Biochemist: The target is a bacterial NUDIX domain-containing protein: MIAKPFALSVKVVVRNTEGEILLLRRAASSRNNAGKWDFPGGKMDAGESLDETLRREIAEETGLSVEPIRVLCTTQSESAKNRIAYLFLEASVEAGEFHLSTEHDAHQWIAAGDLASLDLCPQFLAVAESISQSLLQNQP

The starting nanobody, numbered sequentially along its chain, is: QVQLVESGGGLVQAEGSLRLSCLVSGDVSFNYAVGWYRQAPGKQREFVARIIGGILTFYADSVRGRFTISKDNSKKTLYLQMGSLQPEDTAVYYCRLRSRTIYWGQGTQVTVSS

Backbone model:
């Protein structure tokens, strides 16, 4: 039996000044989860730090720069070919003008409480409510 | 009231070391990003290092490999171990906590002489 490859994916809950979060719809051409709503972010490349991955993926996908604030949660997915661990970070917009890359075909800013009702990529369904609760809690 | 109080700055010769501390007091979660920024005379304040969730560390390229950020959650204290110091590291160093609100310390002067 050949061991499946492993990857770490950084997903970023990007907040604007109104406290809304950014979701991106995967393009119809996507190999997996076409048309599903996803968080900005992606797989860490060899030799990158988490900070480098976060900055690269957010800039490539959205044109924005963000300031990371905290770790929200982790989850994982496993297919016949791949294992992926996901690390979710909360971040706020610092700068930039939003634009989509070709990997996505729509975007929206939603209230944190609406996340669990969105047609998200399946691997994120188990953590959607937990993410919403974390974002809505008043923490000092 | 949230307060950040830096200490440990001073005068040091090039290639020397210093350890900065930042005591965080008040009702704020230490799970938020905490870090160090610095400002040299005539320059904009710049990012130095950040730690999130206890062990996720981030560094500016100019200090990577020379500086180490860490924290002690029980003492609510953030540290910056600075090694191989150069005159270009001369600046006021500020502690920052980034929650939904930004909190700054008052700064501590680091001066590196040749």
């Amino acid at each position: 039996m050949i061991a499946k490859p492993f990857a770490l994916s950084v997903k970023v809950v990007v907040r604007n000044t109104e406290g809304e979060i950014l979701l991106l719809r995967r393009a119809a051409s996507s190999r997996n989860n076409a048309g599903k709503w996803d968080f900005p972010g992606g797989k860490m490349d060899a030799g990158e730090s988490l900070d480098e991955t976060l900055r690269r993926e957010i800039a490539e996908e959205t044109g924005l720069s963000v300031e990371p604030i905290r770790v929200l949660c982790t989850t994982q997915s496993e297919s016949a070919k791949n294992r992926i661990a996901y690390l979710f970070l909360e971040a706020s917009v610092e700068a930039g003008e939003f634009h989509l890359s070709t990997e996505h075909d729509a975007h929206q800013w939603i209230a944190a409480g609406d996340l669990a009702s969105l047609d998200l990529c399946p691997q994120f369904l188990a953590v959607a409510e937990s993410i919403s609760q974390s974002l809505l809690q008043n923490q000092p | 009231q949230v307060q950040l109080v830096e200490s440990g700055g001073g005068l040091v010769q090039a290639e020397g070391s210093l350890r900065l501390s930042c005591l965080v007091s008040g009702d704020v979660s230490f799970n938020y990003a905490v870090g160090w920024y610095r400002q040299a005379p005539g320059k904009q304040r710049e990012f130095v290092a950040r730690i999130i969730g206890g062990i996720l560390t981030f560094y500016a390229d100019s200090v990577r490999g020379r500086f180490t950020i860490s924290k002690d959650n029980s003492k609510k204290t953030l540290y910056l171990q600075m090694g191989s110091l150069q005159p270009e590291d001369t600046a006021v160093y500020y502690c920052r906590l980034r929650s939904r609100t930004i909190y700054w310390g008052q700064g501590t002067q680091v001066t590196v002489s040749s």

Structural biologist: All structures and outcomes here are computed predictions, not measurements.

Biochemist: What does F58D/R98Y do to the nanobody?

Structural biologist: Binder Phe58 in CDR2 rests against target Asp51. Arg98 in CDR3 contacts target Ile69, forms a salt bridge with Glu67 and hydrogen-bonds to Ser92. Predicted affinity decreases sharply with these replacements. No reliable pose emerges, but Asp58 might repel Asp51, and tyrosine cannot form the salt bridge.

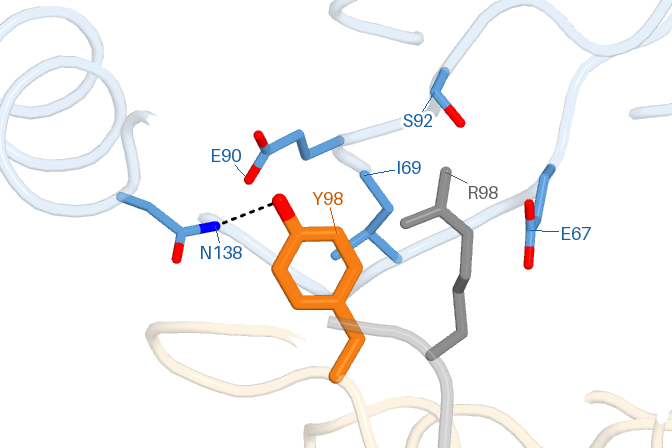
R98Y near target Glu67, Ile69 and Ser92, with the old side chain gray, the new one orange and target residues blue. The close-ups each come from a single predicted structure, whose polar contacts are dashed; the text goes by what most predictions agree on, which may be fewer bonds.

Biochemist: What about Y32I/F58S/R96Y?

Structural biologist: Tyr32 in CDR1 lies against target Ile69 and Arg70, Phe58 meets Asp51, and CDR3's Arg96 pairs with target Glu67. This candidate comes out far behind in the prediction. Its placement is uncertain, though removing two contacting rings and a salt bridge is a plausible cause.

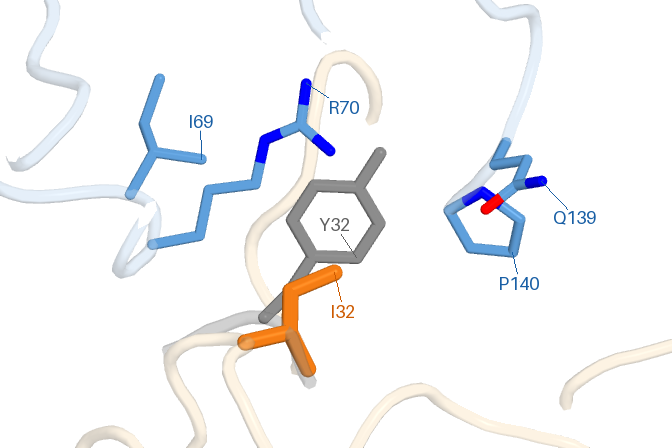
Y32I beside target Ile69 and Arg70.

Biochemist: And V28T/N31D/R98V?

Structural biologist: In CDR1, Val28 grazes target Pro140 and Asn31 brushes Ile69 and Arg70, while Arg98 holds Glu67, Ile69 and Ser92. The set is predicted to impair binding severely. Without a dependable pose, I can only suspect the loss of arginine's reach and charge.

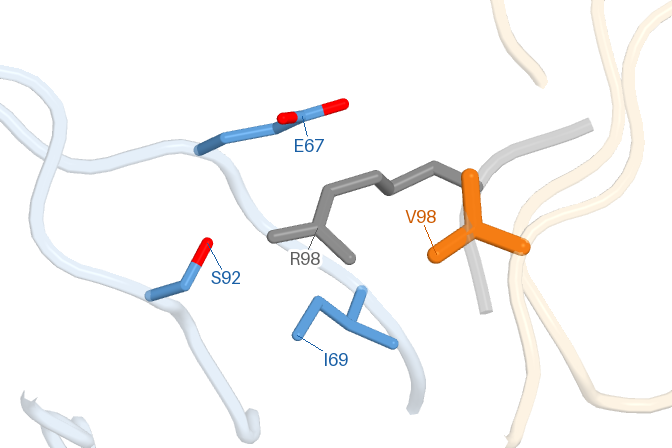
R98V with target Glu67, Ile69 and Ser92.

Biochemist: How does G53L/Y59W fare?

Structural biologist: Neither CDR2 residue has a stable target contact beforehand. Predicted affinity increases greatly, and this becomes the parent, the design that subsequent candidates build on. Leu53 now covers target Val71, and Trp59 makes backbone hydrogen bonds to target Asp51 and Arg55. Leucine probably adds hydrophobic burial, while tryptophan may help position the backbone, but their contributions cannot be separated.

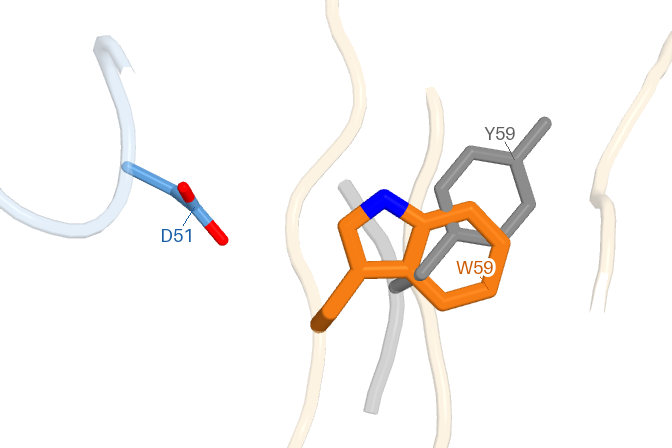
Y59W next to target Asp51.

Biochemist: What happens with S29D/R100P on that parent?

Structural biologist: Ser29 in CDR1 has no consistent partner, and Arg100 in CDR3 leans on target Gln139. Predicted affinity is essentially unchanged, so the parent stays. Asp29 remains unengaged and Pro100 skims target Asn138, suggesting that the Gln139 contact is dispensable.

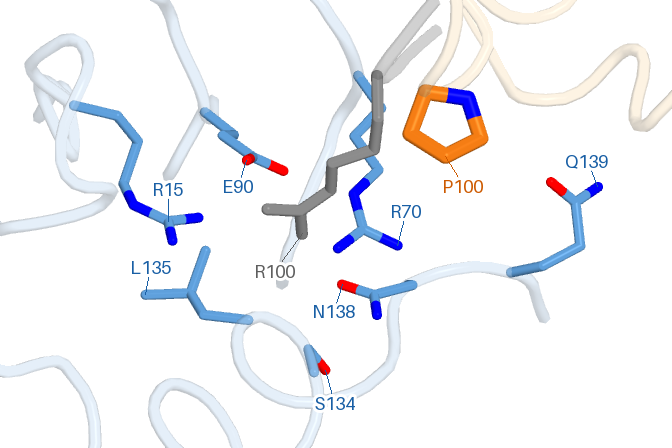
R100P near target Arg15, Arg70, Asn138 and Gln139.

Biochemist: And replacing two arginines, with R98G/R100N?

Structural biologist: Arg98 engages target Glu67, Ile69 and Ser92, and Arg100 meets Gln139. The candidate falls far behind the parent in the prediction. Gly98 retains only a faint contact with Ile69. Asn100 settles against target Asn138 and binder Arg50 against Glu67, but these apparently cannot make up for Arg98's salt bridge, hydrogen bond and packing.

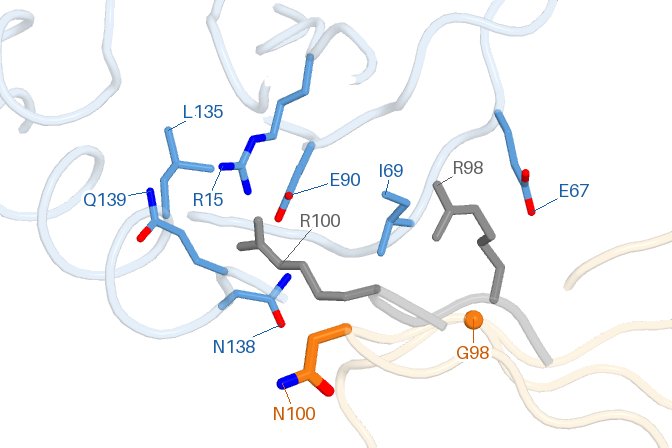
R98G/R100N with target Glu67, Ile69 and Asn138.

Biochemist: What does D27V/R98K give?

Structural biologist: Asp27 in CDR1 just reaches target Pro140, and Arg98 has the same three partners. Here predicted affinity decreases. Val27 still grazes Pro140, and Lys98 keeps the packing and the Ser92 bond but loses the salt bridge. Binder Asn31 gains contacts with target Arg70 and Val71, while binder Ile52 and Arg64 lose their packing against Pro68 and Glu52, respectively. Arginine's broad guanidinium group may suit Glu67 better than lysine's amine, although that replacement isn't isolated.

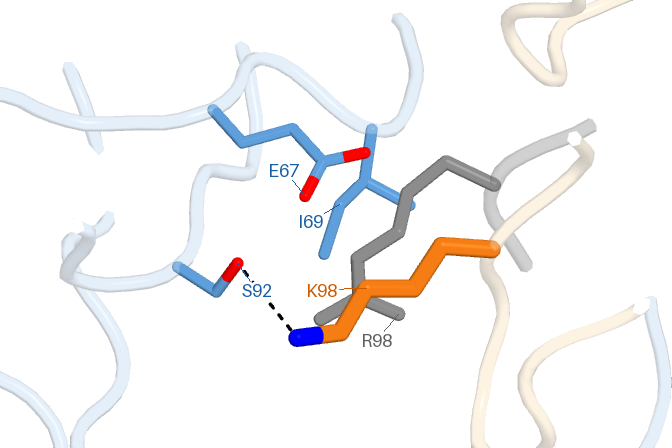
R98K beside target Glu67, Ile69 and Ser92.

Biochemist: How about D27G/N31R/L56Y?

Structural biologist: All three touch the target lightly: Asp27 at Pro140, Asn31 at Ile69 and Arg70, and CDR2's Leu56 at Leu50 and Val71. A large decrease in predicted affinity follows. Tyr56 sits more firmly on its partners, Gly27 disengages and Arg31 stays peripheral. Binder Arg50 gains Glu67, while Arg64 stops packing against Glu52. These contacts don't explain the size of the loss, though Arg31 might repel target Arg70.

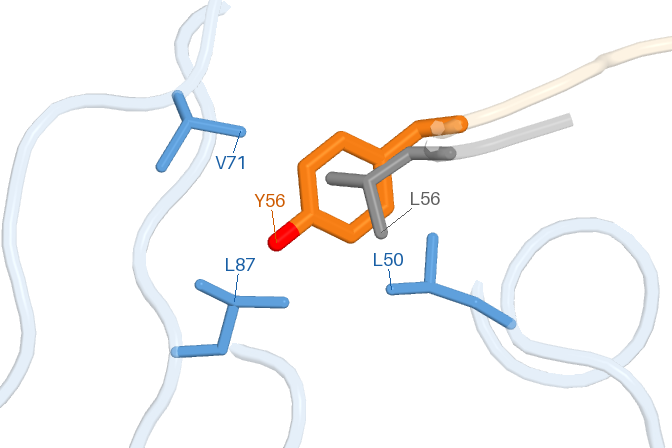
L56Y among target Leu50, Val71 and Leu87.

Biochemist: What of R50W/T57N/F58Y, all in CDR2?

Structural biologist: Arg50 rests on target Pro68, Thr57 brushes Asp51, and Phe58 in this parent spans Leu50, Asp51 and Pro68. Together the replacements are predicted to impair binding heavily. No convincing pose results; perhaps the larger rings crowd the surface around Pro68.

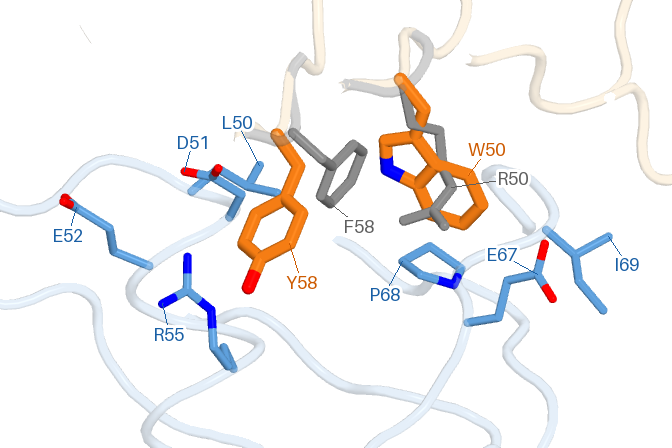
R50W and F58Y laid onto the parent's pose, near target Leu50, Asp51 and Pro68.

Biochemist: And D27S/R50Q?

Structural biologist: Asp27 skims target Pro140, and Arg50 lies against Pro68. In the prediction, this pair comes out far behind. Ser27 has no lasting contact, while Gln50 hydrogen-bonds to Pro68's backbone. Binder Asn31 gains contacts with Arg70 and Val71, but Arg64 loses its Glu52 packing. Arg50's length or charge may matter more on this acidic surface than an added hydrogen bond.

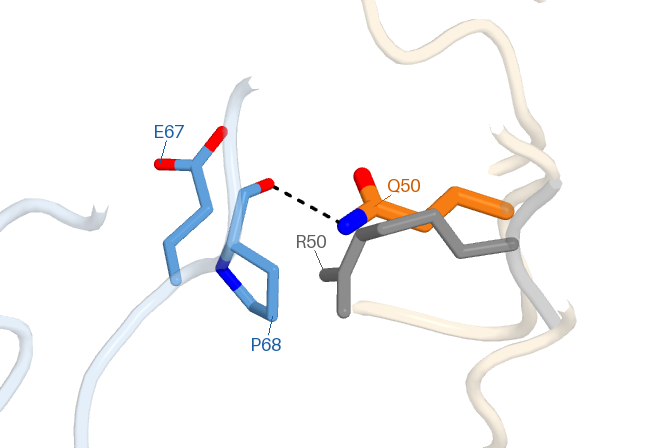
R50Q with target Glu67 and Pro68.

Biochemist: Where does N31S/I52L land?

Structural biologist: Asn31 lightly touches target Ile69 and Arg70, and Ile52 in CDR2 fits against Pro68 and Arg70. Predicted affinity decreases steeply. Ser31 keeps the light contacts, but Leu52 trades Pro68 for Ile69. Binder Phe58 loses Leu50, while Arg50 gains Glu67. Moving the side chain's branch point may upset how CDR2 sits.

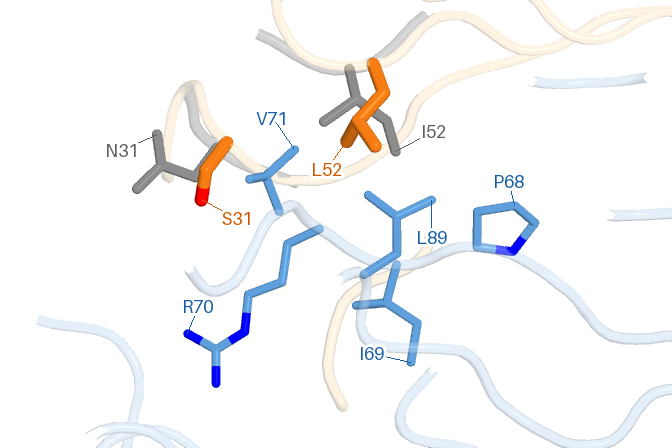
N31S/I52L along target Pro68, Ile69, Arg70 and Val71.

Biochemist: What follows from Y32W/A33T?

Structural biologist: Tyr32 covers target Ile69 and Arg70. Its neighbor Ala33 nestles against Ile69, and their backbones hydrogen-bond. The pair is predicted to impair binding greatly. Contacts do form: Trp32 reaches target Asn138, Thr33 bonds to the Pro68 and Ile69 backbones, and binder Arg100 engages Gln137 and Asn138. However, Phe58 shifts from target Leu50 to Leu54, and Arg98 loses its salt bridge and Ser92 bond. The extra bulk seems to displace more valuable interactions.

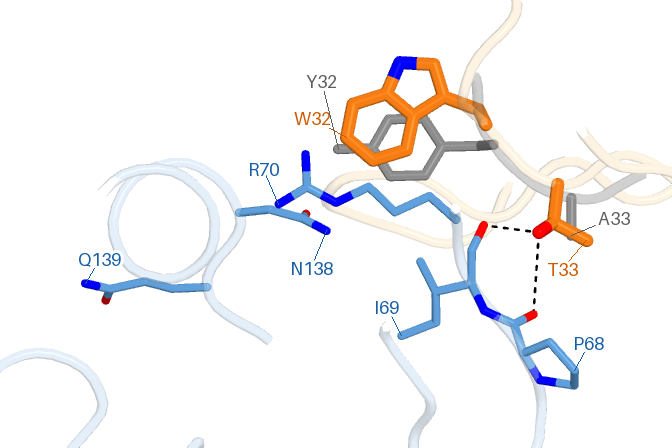
Y32W/A33T near target Pro68, Ile69, Arg70 and Asn138.

Biochemist: And Y32K/T57S?

Structural biologist: Tyr32 lies on target Ile69 and Arg70, and Thr57 grazes Asp51. The prediction puts this candidate far behind, with no trustworthy pose. Lysine removes a flat packing surface and could bring positive charge too near Arg70.

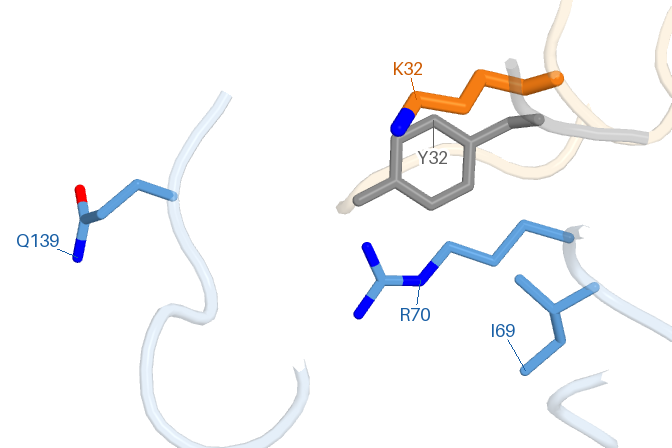
Y32K beside target Ile69, Arg70 and Gln139.

Biochemist: What about R100P/T101G?

Structural biologist: Arg100 leans on target Gln139, while its CDR3 neighbor Thr101 has no regular partner. Predicted affinity increases, making this the new parent. Pro100 only brushes Asn138 and Gly101 stays unengaged, but binder Tyr32 gains a hydrogen bond to Asn138. Since R100P alongside S29D changes little, Gly101 may help, alone or with proline, by permitting a different loop shape.

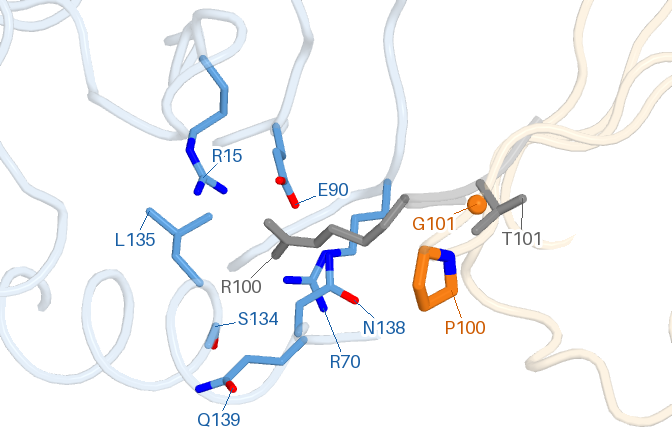
R100P/T101G near target Arg15, Arg70, Asn138 and Gln139.

Biochemist: How does S29D/N31D/I55F compare?

Structural biologist: Ser29 and CDR2's Ile55 lack stable contacts, and Asn31 skims target Ile69 and Arg70. These replacements are predicted to improve binding, and all three join the parent. The contacts stay the same, so they don't explain the gain. Added negative charge might complement Arg70 from a distance.

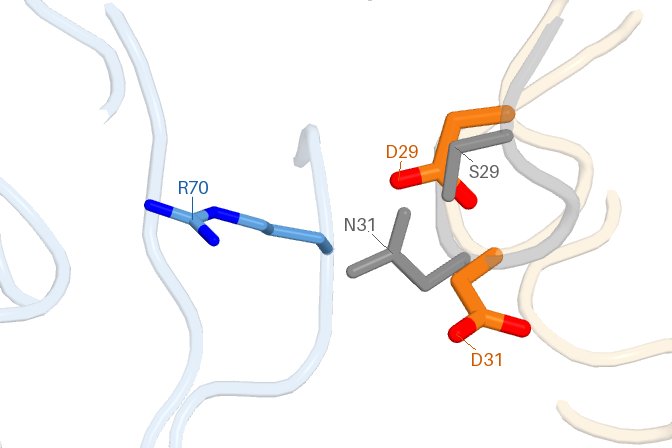
S29D and N31D with target Arg70.

Biochemist: And A33Y/I52F/L53F?

Structural biologist: Ala33 pairs with the backbone of target Ile69, Ile52 meets Pro68 and Arg70, and Leu53 covers Val71. Predicted affinity decreases drastically, so the parent stands. The pose is unresolved, but three aromatic rings probably overfill this closely fitted region.

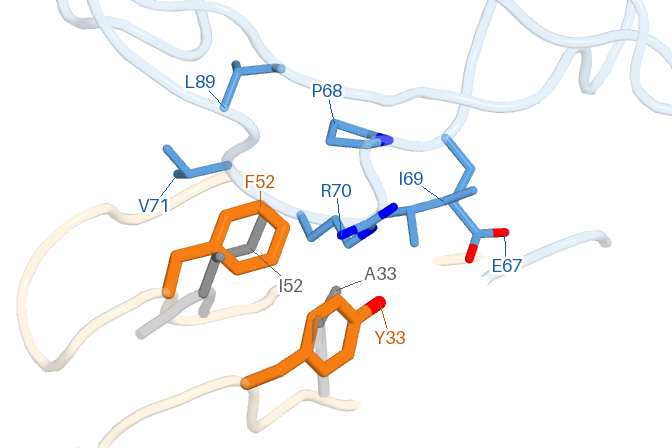
A33Y and I52F near target Pro68, Ile69, Arg70 and Val71.

Biochemist: Which design is best overall?

Structural biologist: The one carrying S29D/N31D/G53L/I55F/Y59W/R100P/T101G comes out far ahead of the start in the prediction, with a confidently modelled interface: QVQLVESGGGLVQAEGSLRLSCLVSGDVDFDYAVGWYRQAPGKQREFVARIILGFLTFWADSVRGRFTISKDNSKKTLYLQMGSLQPEDTAVYYCRLRSPGIYWGQGTQVTVSS

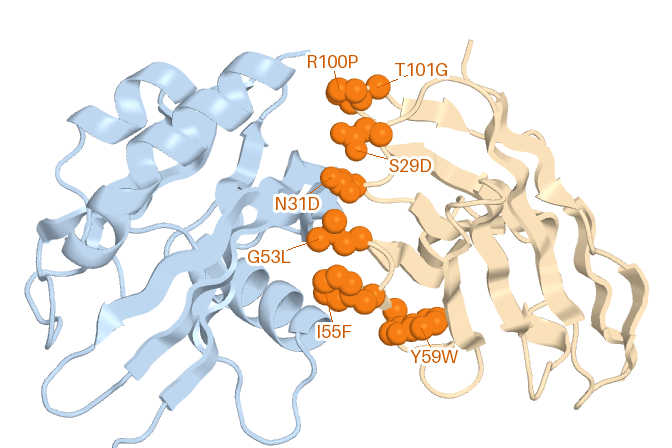
The final complex, with the target pale blue, the binder pale orange and side chains that differ from the start as orange spheres.

Biochemist: So what does this target want from a binder?

Structural biologist: The predictions favor a close fit along the target strand from Glu67 to Val71. On the binder, that means small Ala33 bonding to Ile69's backbone, aromatic Tyr32 over Ile69 and Arg70, long Arg50 and branched Ile52 against Pro68, and hydrophobic Leu53 on Val71. Arg96 and Arg98 supply salt bridges to Glu67.

On the nearby target helix, binder Leu56 and Phe58 cover Leu50, and Trp59 makes a backbone bond to Asp51. From the framework, Asp61 pairs with target Arg55, and Arg64 with Asp51 and Glu52. At the binder's periphery, the predictions favor Pro100 with Gly101, and Asp29 and Asp31 with Phe55.

They disfavor replacing Arg98, even with lysine, swapping out Tyr32, Arg50, Ile52 or Phe58, and enlarging Ala33, although each lesson comes from combined replacements. The predicted gains come from changing loosely engaged positions while preserving that core.